# Substitutions in a nanobody directed at a Cyanobium thermonuclease family protein

The target is a thermonuclease family protein from an unclassified Cyanobium.

Target sequence: MPLLLAAQGSAQAAVPLSVDYSVSRVGAKVLSVVDGDSLMVAVQGRRLKLRLACIDAPELAQPPWGVASRAALRALLPPGSPVLLTPLGTDRYGRTVAKLLSERGNVNWILVRRGQALVYRQKLSRCDAKAFLSEERQAQRQGLGVWGPPRLPIAAWERRWCRRQGGGC

Starting nanobody, numbered sequentially along the chain: EVQLVESGGGLVQAGGSLRLSCAASGSISGFALVRWYRQAPGKQRELVASIFSEFSPKYVDSVKGRFTISRDNAENTLYLQMNSLKPEDTAVYYCWDTPEYYGGKNYWGQGTQVTVSS

Predicted complex (target, then binder):
Amino acid sequence: MPLLLAAQGSAQAAVPLSVDYSVSRVGAKVLSVVDGDSLMVAVQGRRLKLRLACIDAPELAQPPWGVASRAALRALLPPGSPVLLTPLGTDRYGRTVAKLLSERGNVNWILVRRGQALVYRQKLSRCDAKAFLSEERQAQRQGLGVWGPPRLPIAAWERRWCRRQGGGC
Amino acid sequence: EVQLVESGGGLVQAGGSLRLSCAASGSISGFALVRWYRQAPGKQRELVASIFSEFSPKYVDSVKGRFTISRDNAENTLYLQMNSLKPEDTAVYYCWDTPEYYGGKNYWGQGTQVTVSS
């Protein structure tokens, strides 16, 4: 058998990584998806209510977008799915605000990339703002999910935010 | 900045074994999702094996039962043990970790060549 023209197996040039390996993560399993940006997980056998950081999914009361967003998260994270969470704090409703990593990648980012959630600009400081905003713009250009058809009436959603901030729109 | 360097490739006869290594230049204690990919000439890069944190490894069907992915956090090293090699396994093999960065930057190194002769 003639040998192939193979170079010797050798170490290759280093590949730079932009991953921060010092970030602590907590292992969990998905119990259920509540809506497009919240879910229940089990951490060491204890139930934990999660709110996905840096994104804002359409409400379930806004069909078809809210139901579609929940379905997308359920498809990504069926019950029993392994996930890693980076807790960022607790919101006033007792939910753990977190970045969530799955075998498919960063869940918070994937939902924005697929047009199934909006970037939550008011709470973006704990996330990679440039990456999230870039993916949102791409989803918008591609008409994905909330960007149409049918398109989420963003003005009404923004008006709700203005009311919550105590200002008129 | 952490760098990953693949090694352990070479020329081997069909039925033989190789152990690929992927060395990290920094701490990998936070390794979330570790993957080995391969790319044969003229083919798309394909997933071969993955480990997600401490959960069970997963493999593409064509290598199941023959390849084993593992990691050694103390040595900052990821491994792919390849047994019962076939000519169809001939490819450049890449390790890759994709947990945290957004926007899909691919920092593929040169990889390590595996050549399986019949």

All structures and outcomes here are computed predictions, and none has been measured.

The first mutant is A32Y/F52Y. Binder Ala32, in CDR1, grazes target Arg25, Leu84 and Leu101, while binder Phe52, in CDR2, rests on a patch formed by target Pro82, Val83, Leu84, Leu101, Ser102 and Glu103. Compared with the starting design, the pair is predicted to reduce affinity. No reliable binding arrangement emerges, perhaps because the tyrosines crowd this surface.

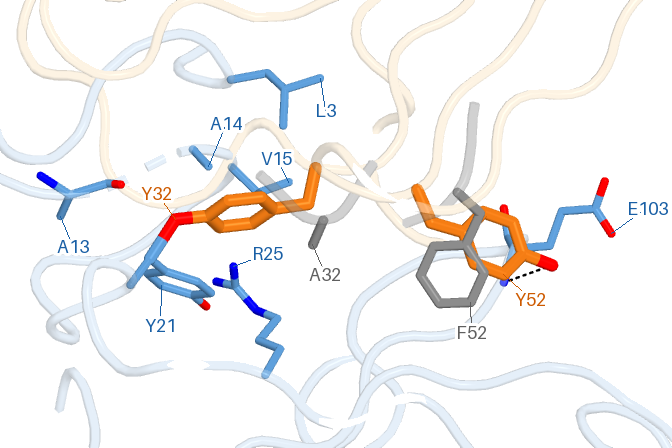
F52Y and A32Y are shown with target Tyr21, Arg25 and Glu103, with old side chains gray, new ones orange and target residues blue. Dashes in these pictures mark polar contacts in a single prediction; only those that persist from model to model count as bonds in the text.

F52V/P99K shrinks the same phenylalanine and replaces binder Pro99, which lies in CDR3 against target Val19 and Leu101. The predicted effect on binding is detrimental, and the nanobody's placement becomes uncertain. Valine may be too short for the patch, or lysine's charge may suit the nonpolar neighbors poorly.

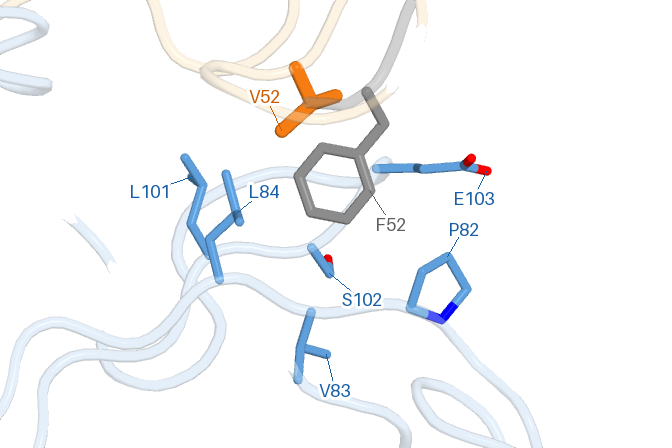
F52V is shown with target Pro82 to Leu84 and Leu101 to Glu103.

S29D/S53E puts acids at binder Ser29, which brushes target Tyr21 from CDR1, and Ser53, which meets target Leu84 from CDR2. The mutant is predicted to weaken binding. It yields no dependable complex, though a carboxylate beside leucine could lose hydration without gaining a partner.

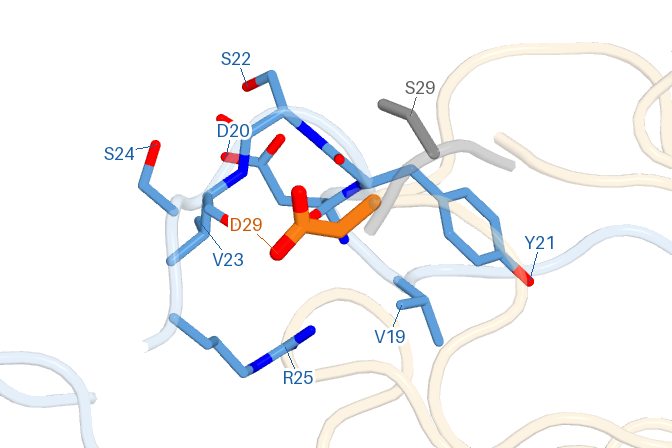
S29D is laid onto the earlier design's pose, with target Val19 to Arg25.

F52W/F55D enlarges binder Phe52 on its patch and removes the CDR2 ring of Phe55, which leans on target Lys29 and Pro82. The starting design is expected to remain the better binder. The new contacts cannot be assigned, and either an oversized indole or the lost ring could be responsible.

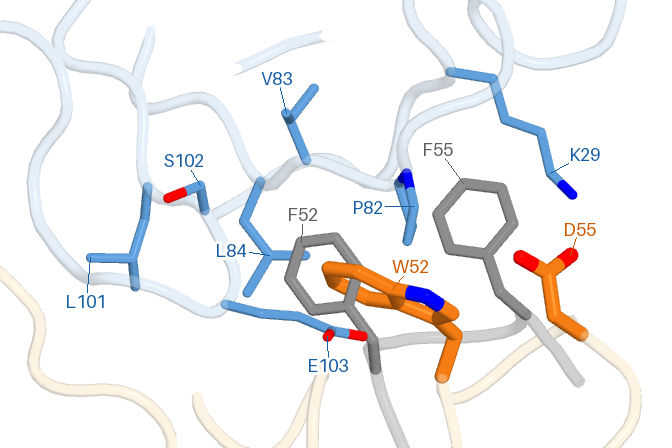
F52W and F55D are shown with target Lys29, Pro82, Leu84 and Leu101.

A32M/L33I/S53T alters binder Ala32, near target Arg25, along with binder Leu33 and Ser53, which contact target Glu103 and Leu84 respectively. Modelled binding drops, and no convincing pose is found. A long methionine or the newly β-branched side chains may fit poorly.

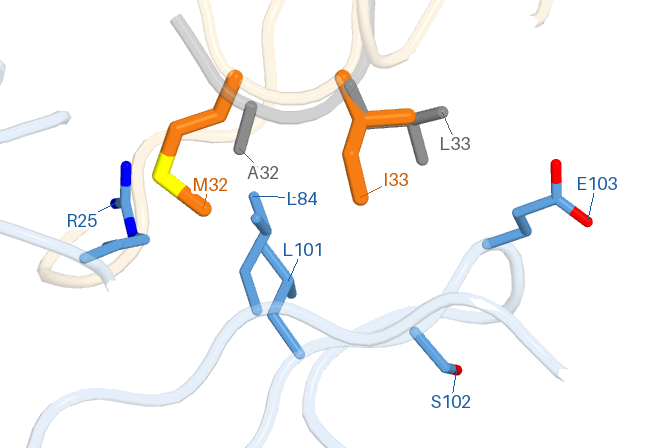
L33I and A32M are laid onto the earlier design's pose, with target Arg25, Leu84, Leu101 and Glu103.

S53A/E100Q removes the hydroxyl of binder Ser53, beside target Leu84, and the charge of binder Glu100, a CDR3 residue against target Val19. It is predicted to roughly preserve affinity and is not kept. Binder Ala53 still meets target Leu84, suggesting that the hydroxyl is dispensable. In a shifted pose, binder Gln100 only skims target Tyr21 and Leu101, and binder Asp97 no longer rests on that tyrosine.

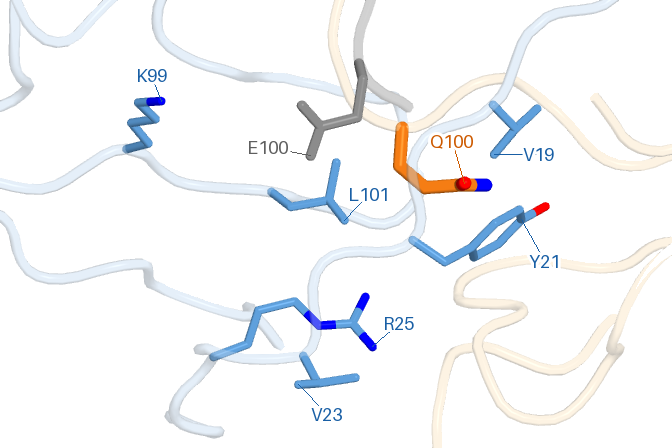
E100Q is shown with target Val19, Tyr21 and Leu101.

S53P/E100L places nonpolar residues at the same positions, which face target Leu84 and Val19. The computed effect on binding is unfavorable, with no well-defined complex. Proline may distort CDR2, or leucine may be ill suited to position 100.

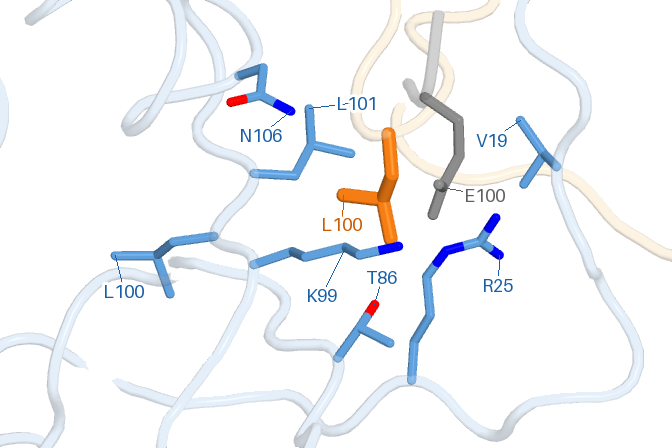
E100L is shown with target Val19, Arg25, Lys99 and Leu101.

I28M/G30Y changes binder Ile28 and Gly30, both in CDR1 and in glancing contact with target Tyr21. Binding is predicted to be essentially unchanged, so the starting design stays the current lead. The pose moves, leaving binder Met28 without a stable partner and Tyr30 just reaching target Arg25. Binder Asp97 loses its hydrogen bond and packing with target Tyr21, which suggests that these contacts are not essential.

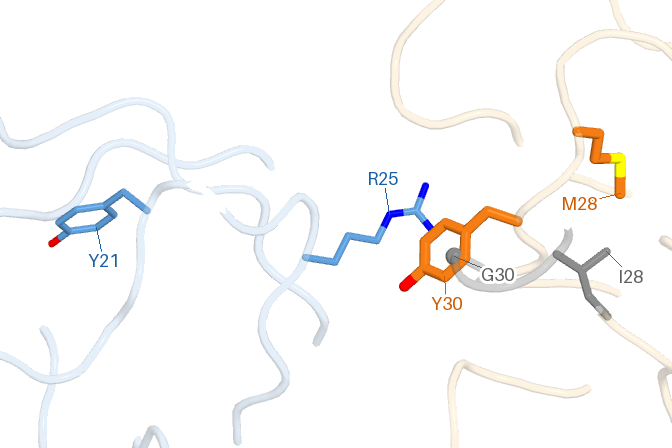
G30Y and I28M are shown with target Tyr21 and Arg25.

F52L/G104N replaces binder Phe52, on the patch around target Leu84 and Leu101, and binder Gly104, a CDR3 residue with no lasting target contact. The mutant is expected to outperform the starting design by a wide margin and becomes the current lead. Leu52 reaches the same target residues as the ring did, while Asn104 makes no consistent contact. As the pose adjusts, binder Phe55 gains target Gly27 and binder Asp97 gains target Val19. A smaller, nonplanar hydrophobic side chain may seat better on the patch, but an effect of Asn104 on its loop cannot be excluded.

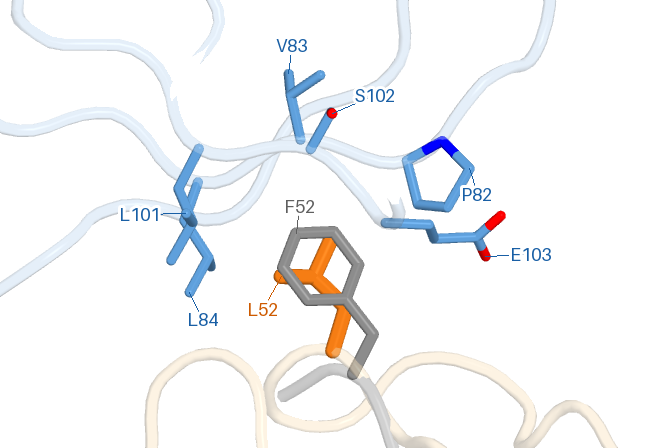
F52L is shown with target Pro82 to Leu84 and Leu101 to Glu103.

L33S/L52F/Y101G restores the ring at position 52 and trims two binder residues: Leu33, now against target Leu101 and Glu103, and Tyr101 of CDR3, against target Trp109 and Asp128. Predicted binding falls sharply, and the nanobody has no trustworthy placement. Lost packing surface is a plausible cause, so the reversion alone cannot be blamed.

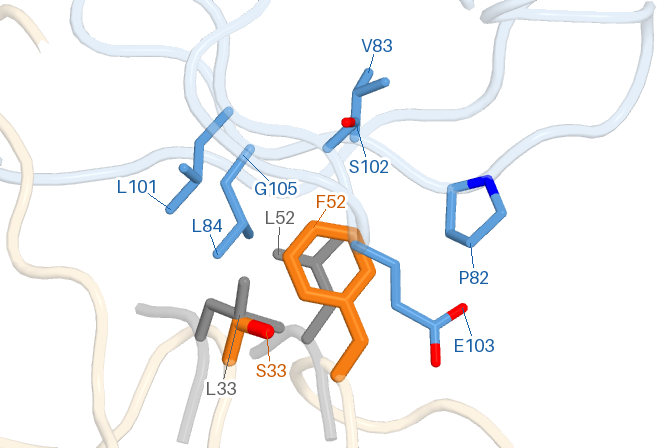
L52F and L33S are shown with target Leu84, Leu101 and Glu103.

S29R/S53F enlarges binder Ser29, now hydrogen bonded to the backbone of target Tyr21 and Val23, and binder Ser53, on target Leu84. Relative to the current lead, it is predicted to leave affinity about level and is not retained. The backbone of binder Arg29 bonds to target Arg25, and binder Phe53 keeps the leucine contact. In the altered pose, binder Tyr101 gains target Lys99, but binder Val2 and Ile28 leave target Tyr21 and binder Leu52 leaves target Leu84. The gains and losses may cancel.

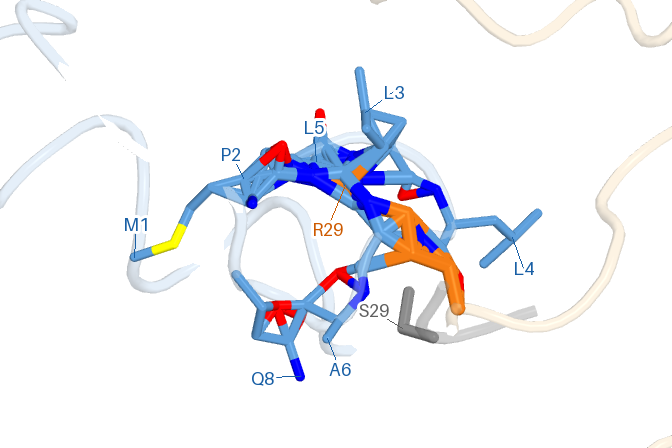
S29R is shown with the old binder laid onto the new pose, alongside target Met1 to Ala6 and Gln8.

L33Y/P99Q/E100D changes binder Leu33, on target Leu101 and Glu103, and binder Pro99, now on target Leu17. It also shortens binder Glu100, which forms a salt bridge with target Lys99 and hydrogen bonds to target Thr86 and, through its backbone, Asn106. The predicted effect on binding is strongly detrimental. Without a credible pose, crowding, a looser loop and a broken salt bridge all remain possible explanations.

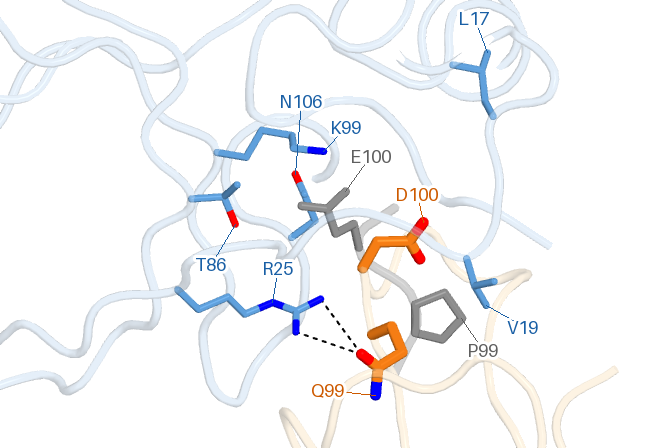
E100D and P99Q are shown with target Leu17, Thr86, Lys99 and Asn106.

S53T/E100D shortens the same glutamate and adds a methyl group to binder Ser53, beside target Leu84. This mutant is predicted to weaken binding. Binder Asp100 keeps the backbone bond to target Asn106 but loses target Lys99 and Thr86, perhaps for lack of reach in this arrangement. Binder Thr53 only brushes the surface near target Gly27 and Pro82. The shifted pose brings binder Ser56 onto that proline but costs binder Arg35 its hydrogen bond to the backbone of target Glu103.

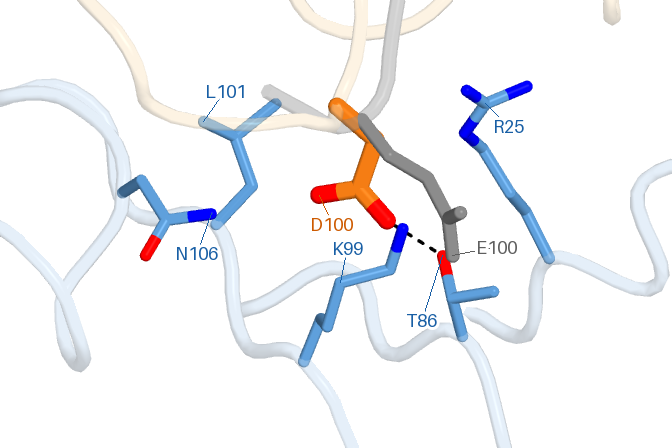
E100D is shown with target Thr86, Lys99 and Asn106.

I28Y/R35L/Y101Q replaces binder Ile28, Arg35 and Tyr101, whose respective target partners are Tyr21, the Glu103 backbone, and Trp109 with Asp128. The current lead is expected to remain by far the better binder. The mutant has no settled orientation. Leucine cannot supply the arginine side chain's hydrogen bond, although either accompanying substitution may also matter.

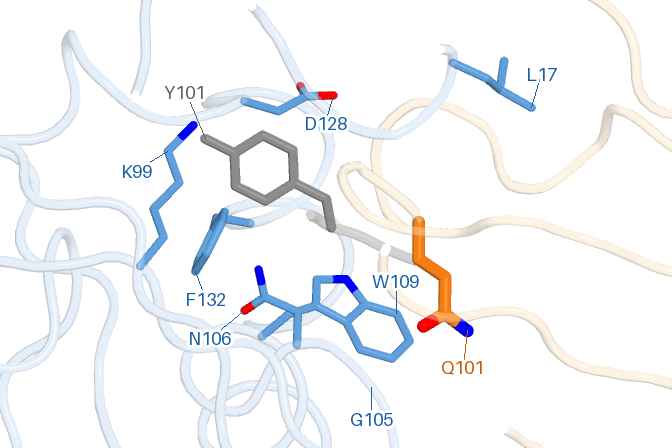
Y101Q is shown with target Trp109, Asp128 and Phe132.

A32I/N106M changes binder Ala32, in light contact with target Val19, Arg25, Leu84 and Leu101, and the binder's own Asn106, a CDR3 residue without a regular target partner. Modelled binding drops steeply, leaving the contacts unresolved. Every larger residue tried at position 32 has appeared in a losing mutant, which suggests limited room, though none was tried alone.

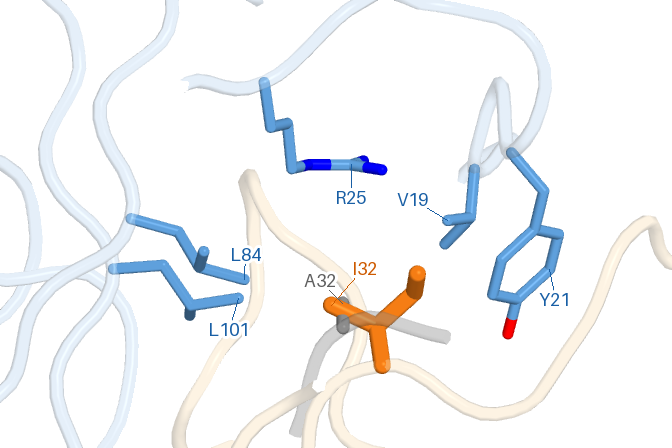
A32I is shown with target Val19, Arg25, Leu84 and Leu101.

S53T/T98L modifies binder Ser53, on target Leu84, and binder Thr98, which just reaches target Val19 from CDR3. It is predicted to enhance affinity and becomes the current lead. Binder Leu98 lies against target Leu101 and Gly105, while binder Thr53 only grazes target Leu84. The pose shifts, bringing binder Glu54 onto that leucine and releasing contacts with target Tyr21 and Val19. Since S53T also occurs in losing mutants, the nonpolar packing of Leu98 is a plausible explanation, though it is not isolated.

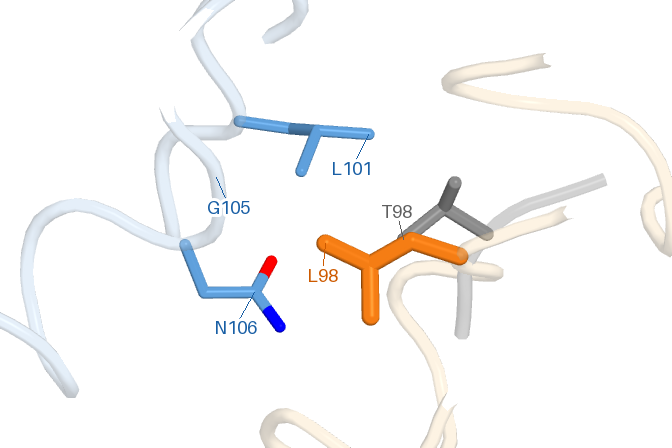
T98L is shown with target Leu101, Gly105 and Asn106.

L52G/Y101K removes the side chain of binder Leu52 from its patch and replaces binder Tyr101, which now has no persistent target contact. The computed effect on binding is severely detrimental. Neither new residue holds a contact. In the rearranged complex, binder Phe55 moves from target Gly27 and Lys29 to target Leu101, which binder Leu98 leaves. Loss of a hydrophobic anchor at position 52 would fit this picture, although the lysine may contribute.

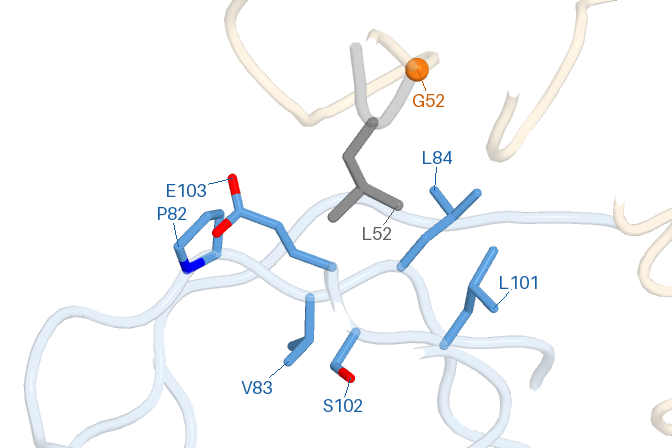
L52G is shown with target Pro82 to Leu84 and Leu101 to Glu103.

F55E/E100D/G103P changes binder Phe55, which covers target Gly27, Lys29, Pro82 and Val83; binder Glu100, now salt-bridged to target Arg25; and binder Gly103 of CDR3, whose backbone bonds to target Asn106. The mutant is predicted to strengthen binding and becomes the current lead. Binder Glu55 has no stable contact, but Asp100 meets target Leu101 and hydrogen bonds to target Asn106. Binder Pro103 settles against target Asn106, Trp109, Asp128 and Ala131. With the change in pose, binder Thr53 and Ser56 engage target Leu84 and Pro82 respectively, and the backbone of binder Pro99 bonds to target Arg25. A stiffer, better-seated CDR3 may outweigh the lost ring, and aspartate may suit this setting because the lead no longer relies on reaching target Lys99.

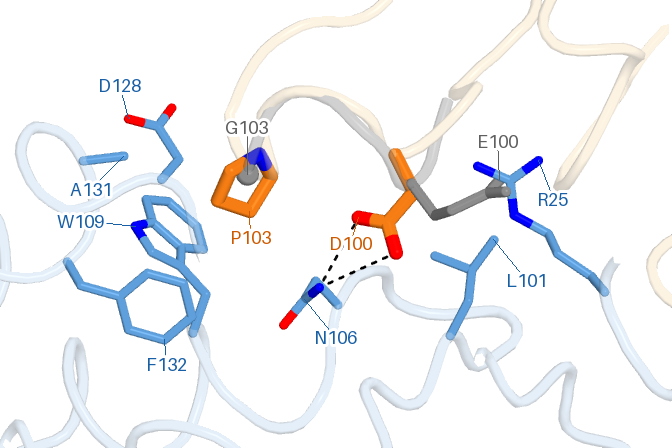
G103P and E100D are shown with target Leu101, Asn106, Trp109, Asp128 and Ala131.

The best design overall carries F52L/S53T/F55E/T98L/E100D/G103P/G104N. It is predicted to bind far better than the starting nanobody, with a confidently modelled interface.

Final sequence: EVQLVESGGGLVQAGGSLRLSCAASGSISGFALVRWYRQAPGKQRELVASILTEESPKYVDSVKGRFTISRDNAENTLYLQMNSLKPEDTAVYYCWDLPDYYPNKNYWGQGTQVTVSS

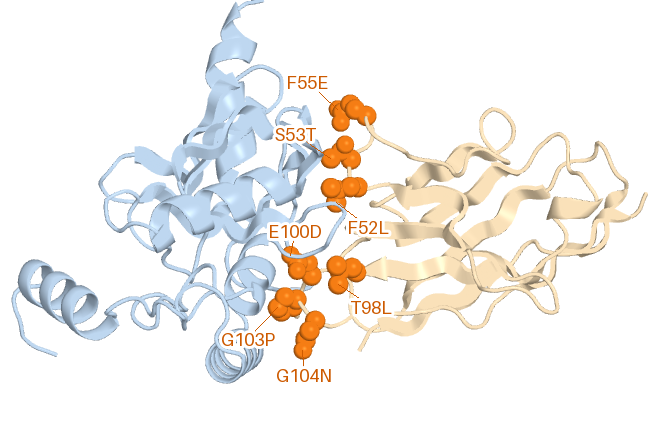
The whole final complex is shown with the target pale blue, the binder pale orange and the side chains that differ from the start as orange spheres.

The predictions favor a binder that covers the surface around target Leu84 and Leu101 with medium-sized aliphatic side chains. Binder Leu52 spans the patch, with Leu33 and Leu98 joining it at target Leu101. Alongside, target Glu103 takes a backbone hydrogen bond from binder Arg35 and a salt bridge from binder Lys58. In CDR3, the favored combination offers a hydrogen-bonding Asp100 to target Asn106, and sets binder Tyr102, Pro103 and Asn104 against the region of target Trp109 and Asp128. The best acid at position 100 appears to depend on the surrounding loop, while position 53 tolerates several uncharged residues and position 55 need not be aromatic.

The predictions disfavor mutants that enlarge binder Ala32, replace Leu33, Arg35 or Pro99, or put a very small or bulky aromatic residue at position 52. Because the substitutions always come in combination, each of these preferences is an inference.